# Fitting a nanobody to a methyltransferase DNA-binding domain

How can a binder cover exposed hydrophobic side chains while accommodating the glutamates around them? This site poses that problem on a methylated-DNA-[protein]-cysteine S-methyltransferase DNA binding domain-containing protein from the Terrabacteria group. All structures and effects on binding here are computed, not measured.

Target: MDSFFQRVFALVRQIPEGRVATYGQVARMIGEPRKARYVGFAVHQSPGVAGGVPCHRVVFKDGSLAPGFAFGGPEAQRTLLENEGVTFLPDGRVDMKACCWEA

Starting nanobody: QVQLVESGGGSVQAGGSLRLSCAASGSTSRIVIMGWFRQAPGKEREGVAALSTKTGRTYYADSVKGRFTVSLDNAKNTVYLQMNSLKPEDTALYYCAAMRKERDSLGRSSYTLYWGQGTQVTVSA

Co-folded model of the target and the binder:
């Protein structure tokens, strides 16, 4: 397993229920600020929500959701986030002002 | 700790209807999503329809939207898939899935995904 992937997974596990982080935020917090795209790869290849990595809590900067999210796409990601108390704007993006994680 | 039992599969002609049922038993109180996946021969398993047990929000694959309806009977812990206007392309093994939310000793959420054994749907031209 790539050590970069393991650092991504460890950080993603720290995102609290009810909060989200952006791919860029995760990249910065693990010391790799220019590798947001590679954070996306790591999240996609992660053990996933059912494998103990809360990848549903990682979103795009504007609050939009992952089109390739497992278990049913972006609607499943939204469902998991809503069940955790995350709120959404009328256009379907996460309310980042209310829900973005401030670590 | 969750068992899923599907029923209602079978063979129908194009244009027909089927209703699939999936009864959940065991530790069902923390199930947050129930839904349906399908896998046709030689293809990857794909999501078909699902709903949030808390909000009732439903979602559908584009290929089935307007033809399939997912619903939940909370009293019976049973999710249904009403499949109308069936096409040969809908032929697949249909799986029920449920995601259960758990809490660890630190109060963090974790999730377990449960699968049924699948029920065959065959649609002939």
């Amino acid at each position: 397993m790539d050590s970069f992937f393991q650092r991504v997974f460890a950080l993603v596990r720290q995102i609290p229920e009810g909060r989200v982080a952006t791919y860029g935020q995760v990249a910065r917090m693990i010391g790799e600020p220019r590798k947001a795209r590679y954070v996306g790869f790591a999240v996609h290849q992660s053990p996933g929500v059912a494998g103990g990595v809360p990848c549903h809590r990682v979103v795009f900067k504007d609050g939009s959701l992952a089109p390739g999210f497992a278990f049913g796409g972006p609607e499943a990601q939204r469902t998991l986030l809503e069940n955790e108390g995350v709120t959404f704007l009328p256009d379907g993006r996460v309310d980042m002002k209310a829900c973005c994680w401030e670590a | 700790q969750v068992q899923l039992v599907e029923s209602g599969g079978g063979s129908v002609q194009a244009g027909g209807s089927l209703r699939l049922s999936c009864a959940a038993s065991g530790s069902t109180s923390r199930i947050v999503i129930m839904g349906w996946f399908r896998q046709a021969p030689g293809k990857e398993r794909e999501g078909v329809a699902a709903l949030s047990t808390k909000t009732g929000r439903t979602y559908y694959a584009d290929s089935v939207k307007g033809r399939f309806t997912v619903s939940l009977d909370n009293a019976k812990n049973t999710v249904y898939l009403q499949m109308n206007s069936l096409k040969p392309e809908d032929t697949a093994l249909y799986y029920c899935a449920a995601m259960r939310k758990e809490r660890d000793s630190l109060g963090r959420s974790s999730y377990t995904l449960y699968w049924g054994q699948g029920t065959q749907v065959t649609v002939s031209a």

Numbering is sequential along each chain and follows no antibody scheme. Initially, the binder's Ile33, Phe37, Ala97, Met99 and Leu113 surround target Phe71, while CDR3 reaches target Glu17 and Glu84. Each trial modifies the baseline, the best design so far.

## Tyr59→Trp

Problem: What does Tyr59→Trp, a larger ring in CDR2, do?

Solution: Predicted binding is improved. Tyrosine rests against target Gly72 and Glu75; tryptophan touches Phe71, Glu75 and Ala76 and hydrogen-bonds to the Phe71 backbone. Its broad ring and NH donor probably suit this surface better. Trp59 joins the baseline.

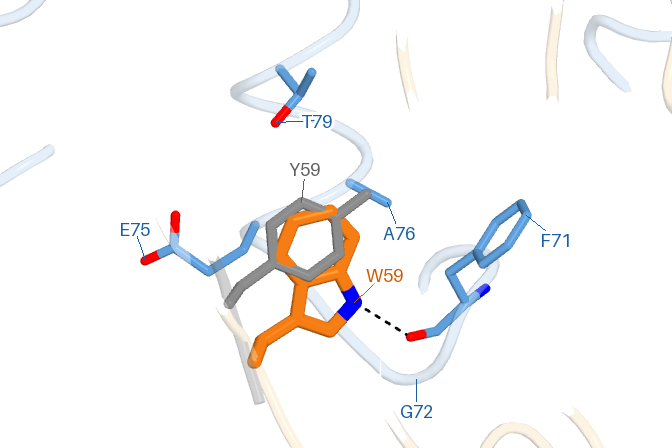
Tyr59→Trp near target Phe71, Glu75 and Ala76, with the old side chain gray, the new orange and target residues blue. Dashes in these pictures mark polar contacts in a single prediction; the text follows the consensus of the predictions, so the two can differ.

## Ser52→Arg and Ser109→Asp

Problem: How do two new charges fare, Ser52→Arg in CDR2 and Ser109→Asp in CDR3?

Solution: Predicted binding is greatly reduced, and the baseline stands. Ser52 ordinarily touches target Thr79, and Ser109 hydrogen-bonds to target Glu17. The variant cannot be placed reliably, so crowding and charge repulsion are only possible explanations.

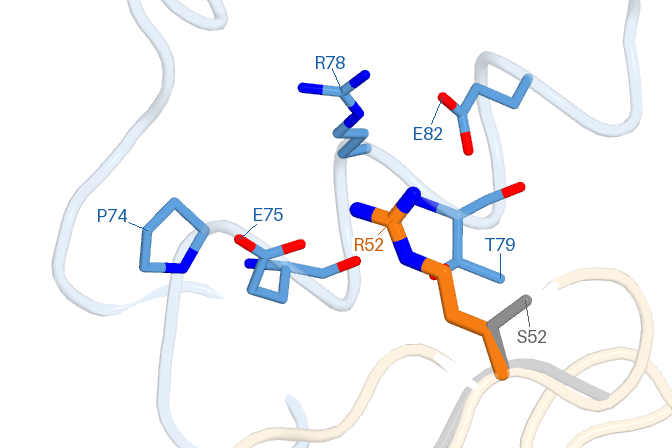
Ser52→Arg, overlaid on the baseline pose, near target Glu75, Arg78 and Thr79.

## Ser52→Leu and Arg103→Asn

Problem: What follows from pairing Ser52→Leu with Arg103→Asn in CDR3?

Solution: The pair is far inferior by the score and is discarded. Leucine touches target Ala76 as well as Thr79, but the binder shifts, and asparagine lacks arginine's salt bridge to target Glu17. Either substitution could be responsible.

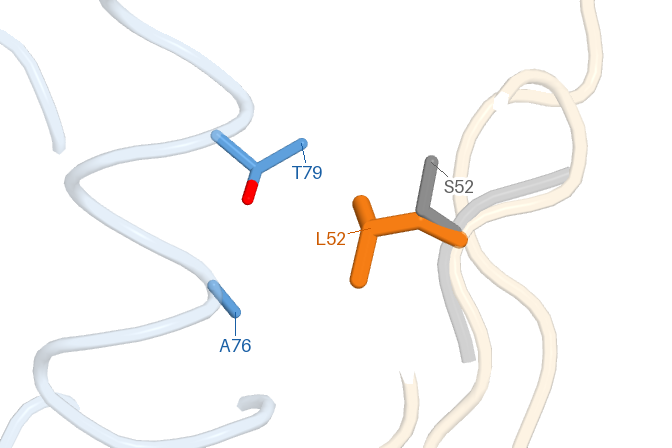
Ser52→Leu near target Ala76 and Thr79, with the old binder overlaid on the new pose.

## Ile33→Leu and Trp59→Tyr

Problem: What happens when Ile33→Leu in CDR1 accompanies Trp59→Tyr?

Solution: Predicted binding is reduced, so neither is kept. Leucine meets the same target residues as isoleucine: Phe71, Ala76, Thr79 and Leu80. Tyrosine gives up tryptophan's hydrogen bond and packing with Phe71. The first trial suggests this reversal contributes; leucine's own effect is unknown.

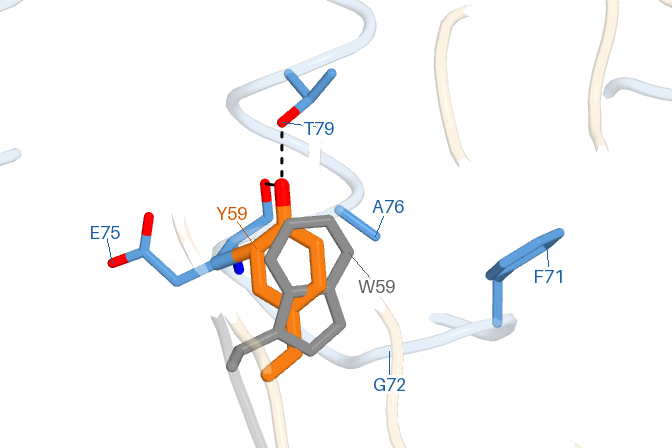
Trp59→Tyr near target Phe71, Gly72 and Glu75.

## Tyr111→Val

Problem: How does the smaller side chain of Tyr111→Val fare in CDR3?

Solution: It is inferior by the score, and Tyr111 stays. Tyrosine lies against target Val49 and Leu80 and hydrogen-bonds to Glu84, whereas valine touches only His56. It probably lacks both the reach and the polar tip for this position.

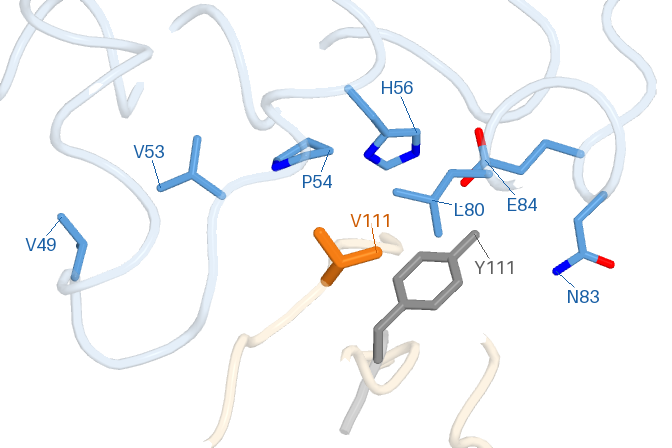
Tyr111→Val near target Val49, His56, Leu80 and Glu84.

## Ser52→Val

Problem: What does Ser52→Val do alone?

Solution: Predicted binding is sharply reduced. Valine still touches target Thr79, but the binder moves, separating its Val32, Ile33 and Arg57 from target Asn83, Thr79 and Arg78, respectively. Consistent with the arginine and leucine variants, there seems to be little spare room. Ser52 remains.

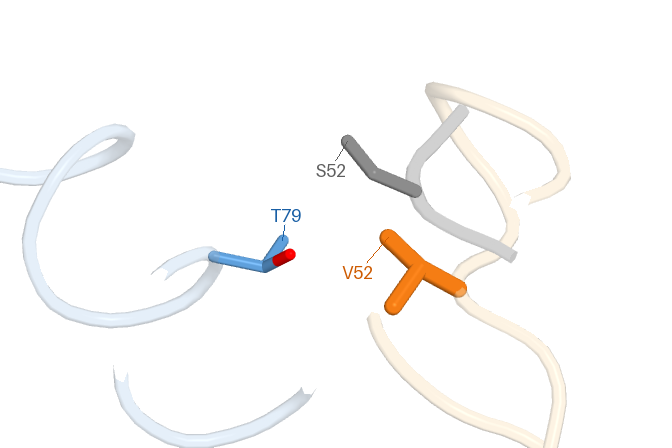
Ser52→Val beside target Thr79.

## Ser109→Leu

Problem: What is the effect of exchanging a hydroxyl for hydrocarbon through Ser109→Leu?

Solution: The variant is superior by the score and becomes the baseline. Serine's hydrogen bond to target Glu17 gives way to packing against Glu17 and Glu84, although binder Lys101 loses its Glu17 salt bridge. Glutamates have nonpolar stems, and covering them may outweigh the lost polar contacts.

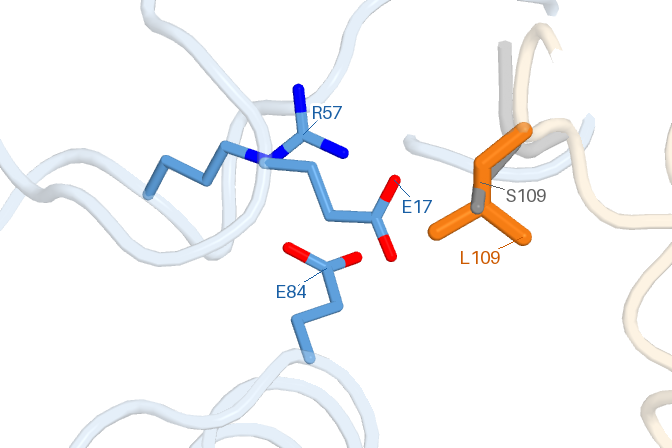
Ser109→Leu near target Glu17, Arg57 and Glu84.

## Lys101→Phe and Ser110→Thr

Problem: How does CDR3 respond to Lys101→Phe with Ser110→Thr?

Solution: Together they improve predicted binding, and both are carried forward. Phenylalanine lies against target Asn83, which lysine only grazes; neither residue at 110 makes a lasting contact. Binder Tyr111 gains a hydrogen bond to Asn83, while Leu109 leaves target Glu84. A closer fit around Asn83 may explain the gain, but neither substitution is tested alone.

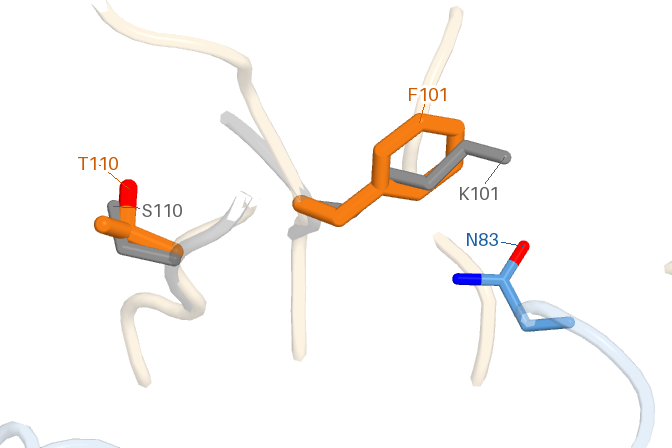
Lys101→Phe and Ser110→Thr with target Asn83.

## Leu109→Asp

Problem: What comes of Leu109→Asp, similar in shape but charged?

Solution: Predicted binding is greatly reduced, so leucine stays. Aspartate still touches target Glu17, but now brings a negative charge beside it. Repulsion is the likely cause, and may also contribute in the second trial.

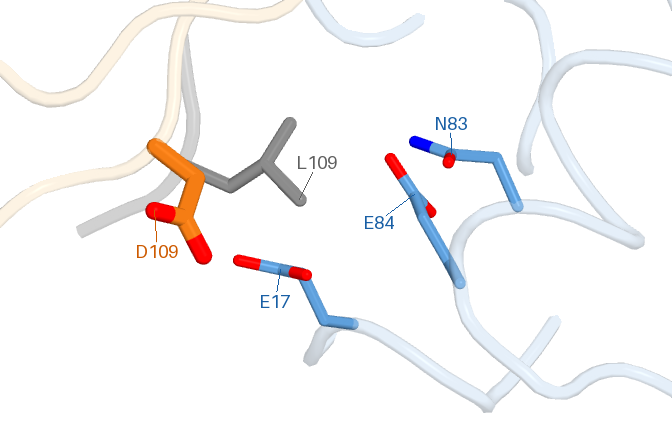
Leu109→Asp near target Glu17, Asn83 and Glu84.

## Arg103→Ser

Problem: How does shortening a CDR3 side chain through Arg103→Ser turn out?

Solution: By the score, it is far inferior. Arginine forms a salt bridge with target Glu17, while serine has no stable partner. That charge pair appears important, as the asparagine variant also suggests. Arg103 is retained.

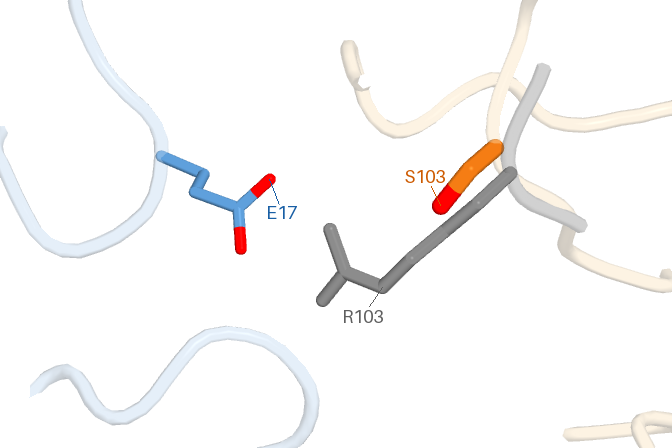
Arg103→Ser beside target Glu17.

## Phe101→Gln and Tyr111→His

Problem: What do the more polar Phe101→Gln and Tyr111→His do together?

Solution: They greatly reduce predicted binding, and neither is adopted. Glutamine keeps contact with target Asn83 and adds a hydrogen bond. Histidine retains target Leu80 and the Glu84 bond, but trades Val49 for His56 and loses the Asn83 bond. Binder Trp59 also loses its bond to target Phe71. The substitutions' effects cannot be separated.

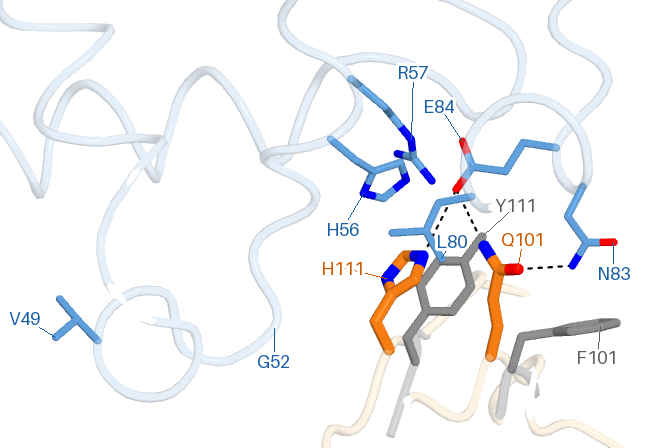
Phe101→Gln and Tyr111→His near target Val49, His56, Asn83 and Glu84.

## Met99→Tyr

Problem: What happens when Met99→Tyr adds a ring to CDR3?

Solution: Predicted binding is reduced, and Met99 stays. Methionine spans target Phe71 and Leu80; tyrosine keeps Phe71 but exchanges Leu80 for Val49. Binder Trp59 loses its backbone hydrogen bond, suggesting that the rigid ring disturbs the fit around Phe71.

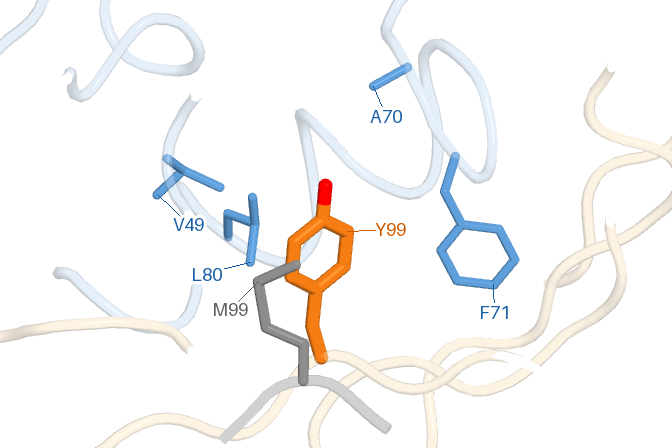
Met99→Tyr near target Val49, Phe71 and Leu80.

## Tyr111→Glu

Problem: How does Tyr111→Glu compare with the baseline?

Solution: It is far inferior by the score and is set aside. No dependable bound structure emerges. Tyrosine covers target Val49 and Leu80 and bonds to Asn83 and Glu84; glutamate would plausibly sacrifice that packing and repel Glu84.

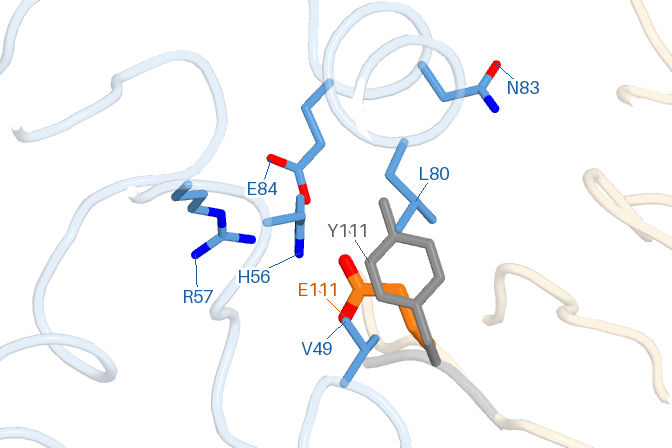
Tyr111→Glu with target Val49, Leu80, Asn83 and Glu84.

## Ile33→Tyr

Problem: What does an aromatic substitution, Ile33→Tyr, do in CDR1?

Solution: Predicted binding is strongly reduced, leaving Ile33 in place. Tyrosine keeps target Phe71 and Ala76 and bonds to the Ala76 backbone, but loses Thr79 and Leu80. Binder Trp59 loses its hydrogen bond too. The new bond apparently cannot repay the disrupted fit.

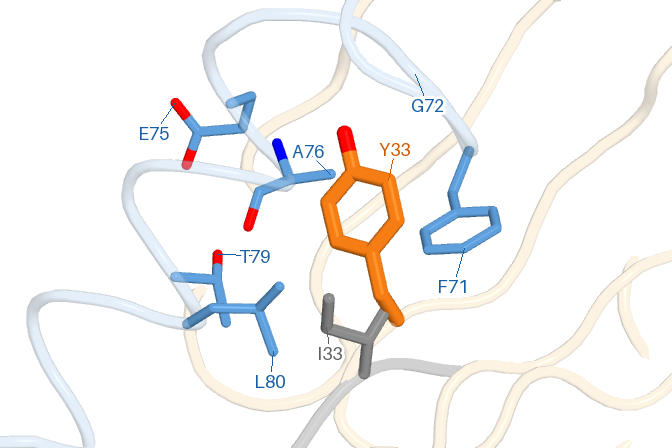
Ile33→Tyr near target Phe71, Ala76, Thr79 and Leu80.

## Tyr111→Ala

Problem: What results from trimming to a methyl group with Tyr111→Ala?

Solution: A large reduction in predicted binding follows, and the baseline holds. The variant's placement is uncertain, but alanine presumably cannot reproduce tyrosine's packing or its bonds to target Asn83 and Glu84.

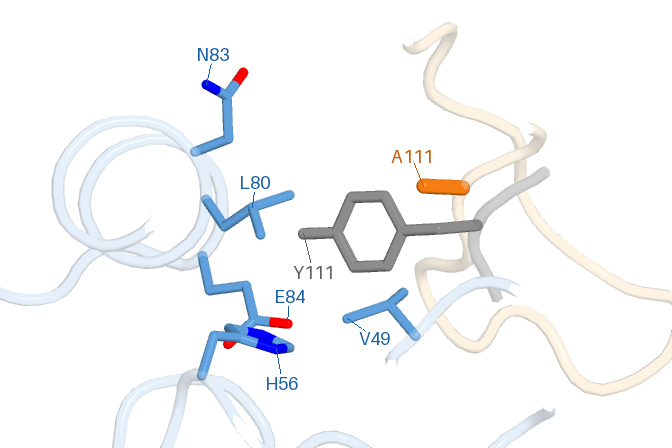
Tyr111→Ala with target Val49, Leu80 and Glu84.

## Tyr111→Trp

Problem: How does the broader ring of Tyr111→Trp fare?

Solution: The score rates it far inferior, so tyrosine is kept. Tryptophan touches target Pro47, Cys55, His56, Phe69 and Leu80 and hydrogen-bonds to His56, but abandons Val49, Asn83 and Glu84. Binder Ser52 and Arg57 also lose packing. Tyrosine's particular partners seem to matter more than added surface.

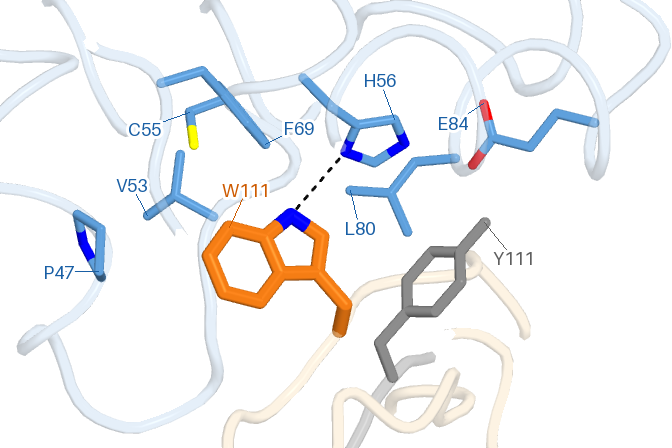
Tyr111→Trp near target Pro47, Cys55, His56, Phe69 and Leu80.

## The resulting design

The best design carries Tyr59→Trp, Lys101→Phe, Ser109→Leu and Ser110→Thr. Its predicted binding is greatly improved over the start, and its interface is modelled with confidence.

Final sequence: QVQLVESGGGSVQAGGSLRLSCAASGSTSRIVIMGWFRQAPGKEREGVAALSTKTGRTWYADSVKGRFTVSLDNAKNTVYLQMNSLKPEDTALYYCAAMRFERDSLGRLTYTLYWGQGTQVTVSA

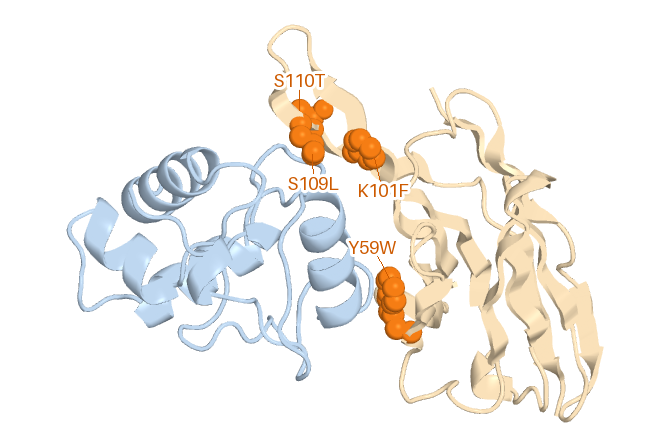
The final complex, with the target pale blue, the binder pale orange and substituted side chains as orange spheres.

## What this target wants

Around target Phe71 and Leu80, the predictions favor a hydrophobic binder surface: aliphatic Ile33 and flexible Met99, supported by Phe37, Ala50, Ala97 and Leu113. They also favor rings that both pack and hydrogen-bond, with Trp59 at the target's Phe71 backbone and Tyr111 at its Asn83 and Glu84. Target Glu17 is best met by positive Arg103 and nonpolar Leu109. Binder Phe101 and Thr110 are supported only as a pair.

The predictions disfavor enlarging binder Ser52, placing tyrosine at 33 or 99, putting an acid at 109, removing Arg103, and every tested replacement of Tyr111. They tend to favor preserving the existing fit over gaining a hydrogen bond that disturbs it.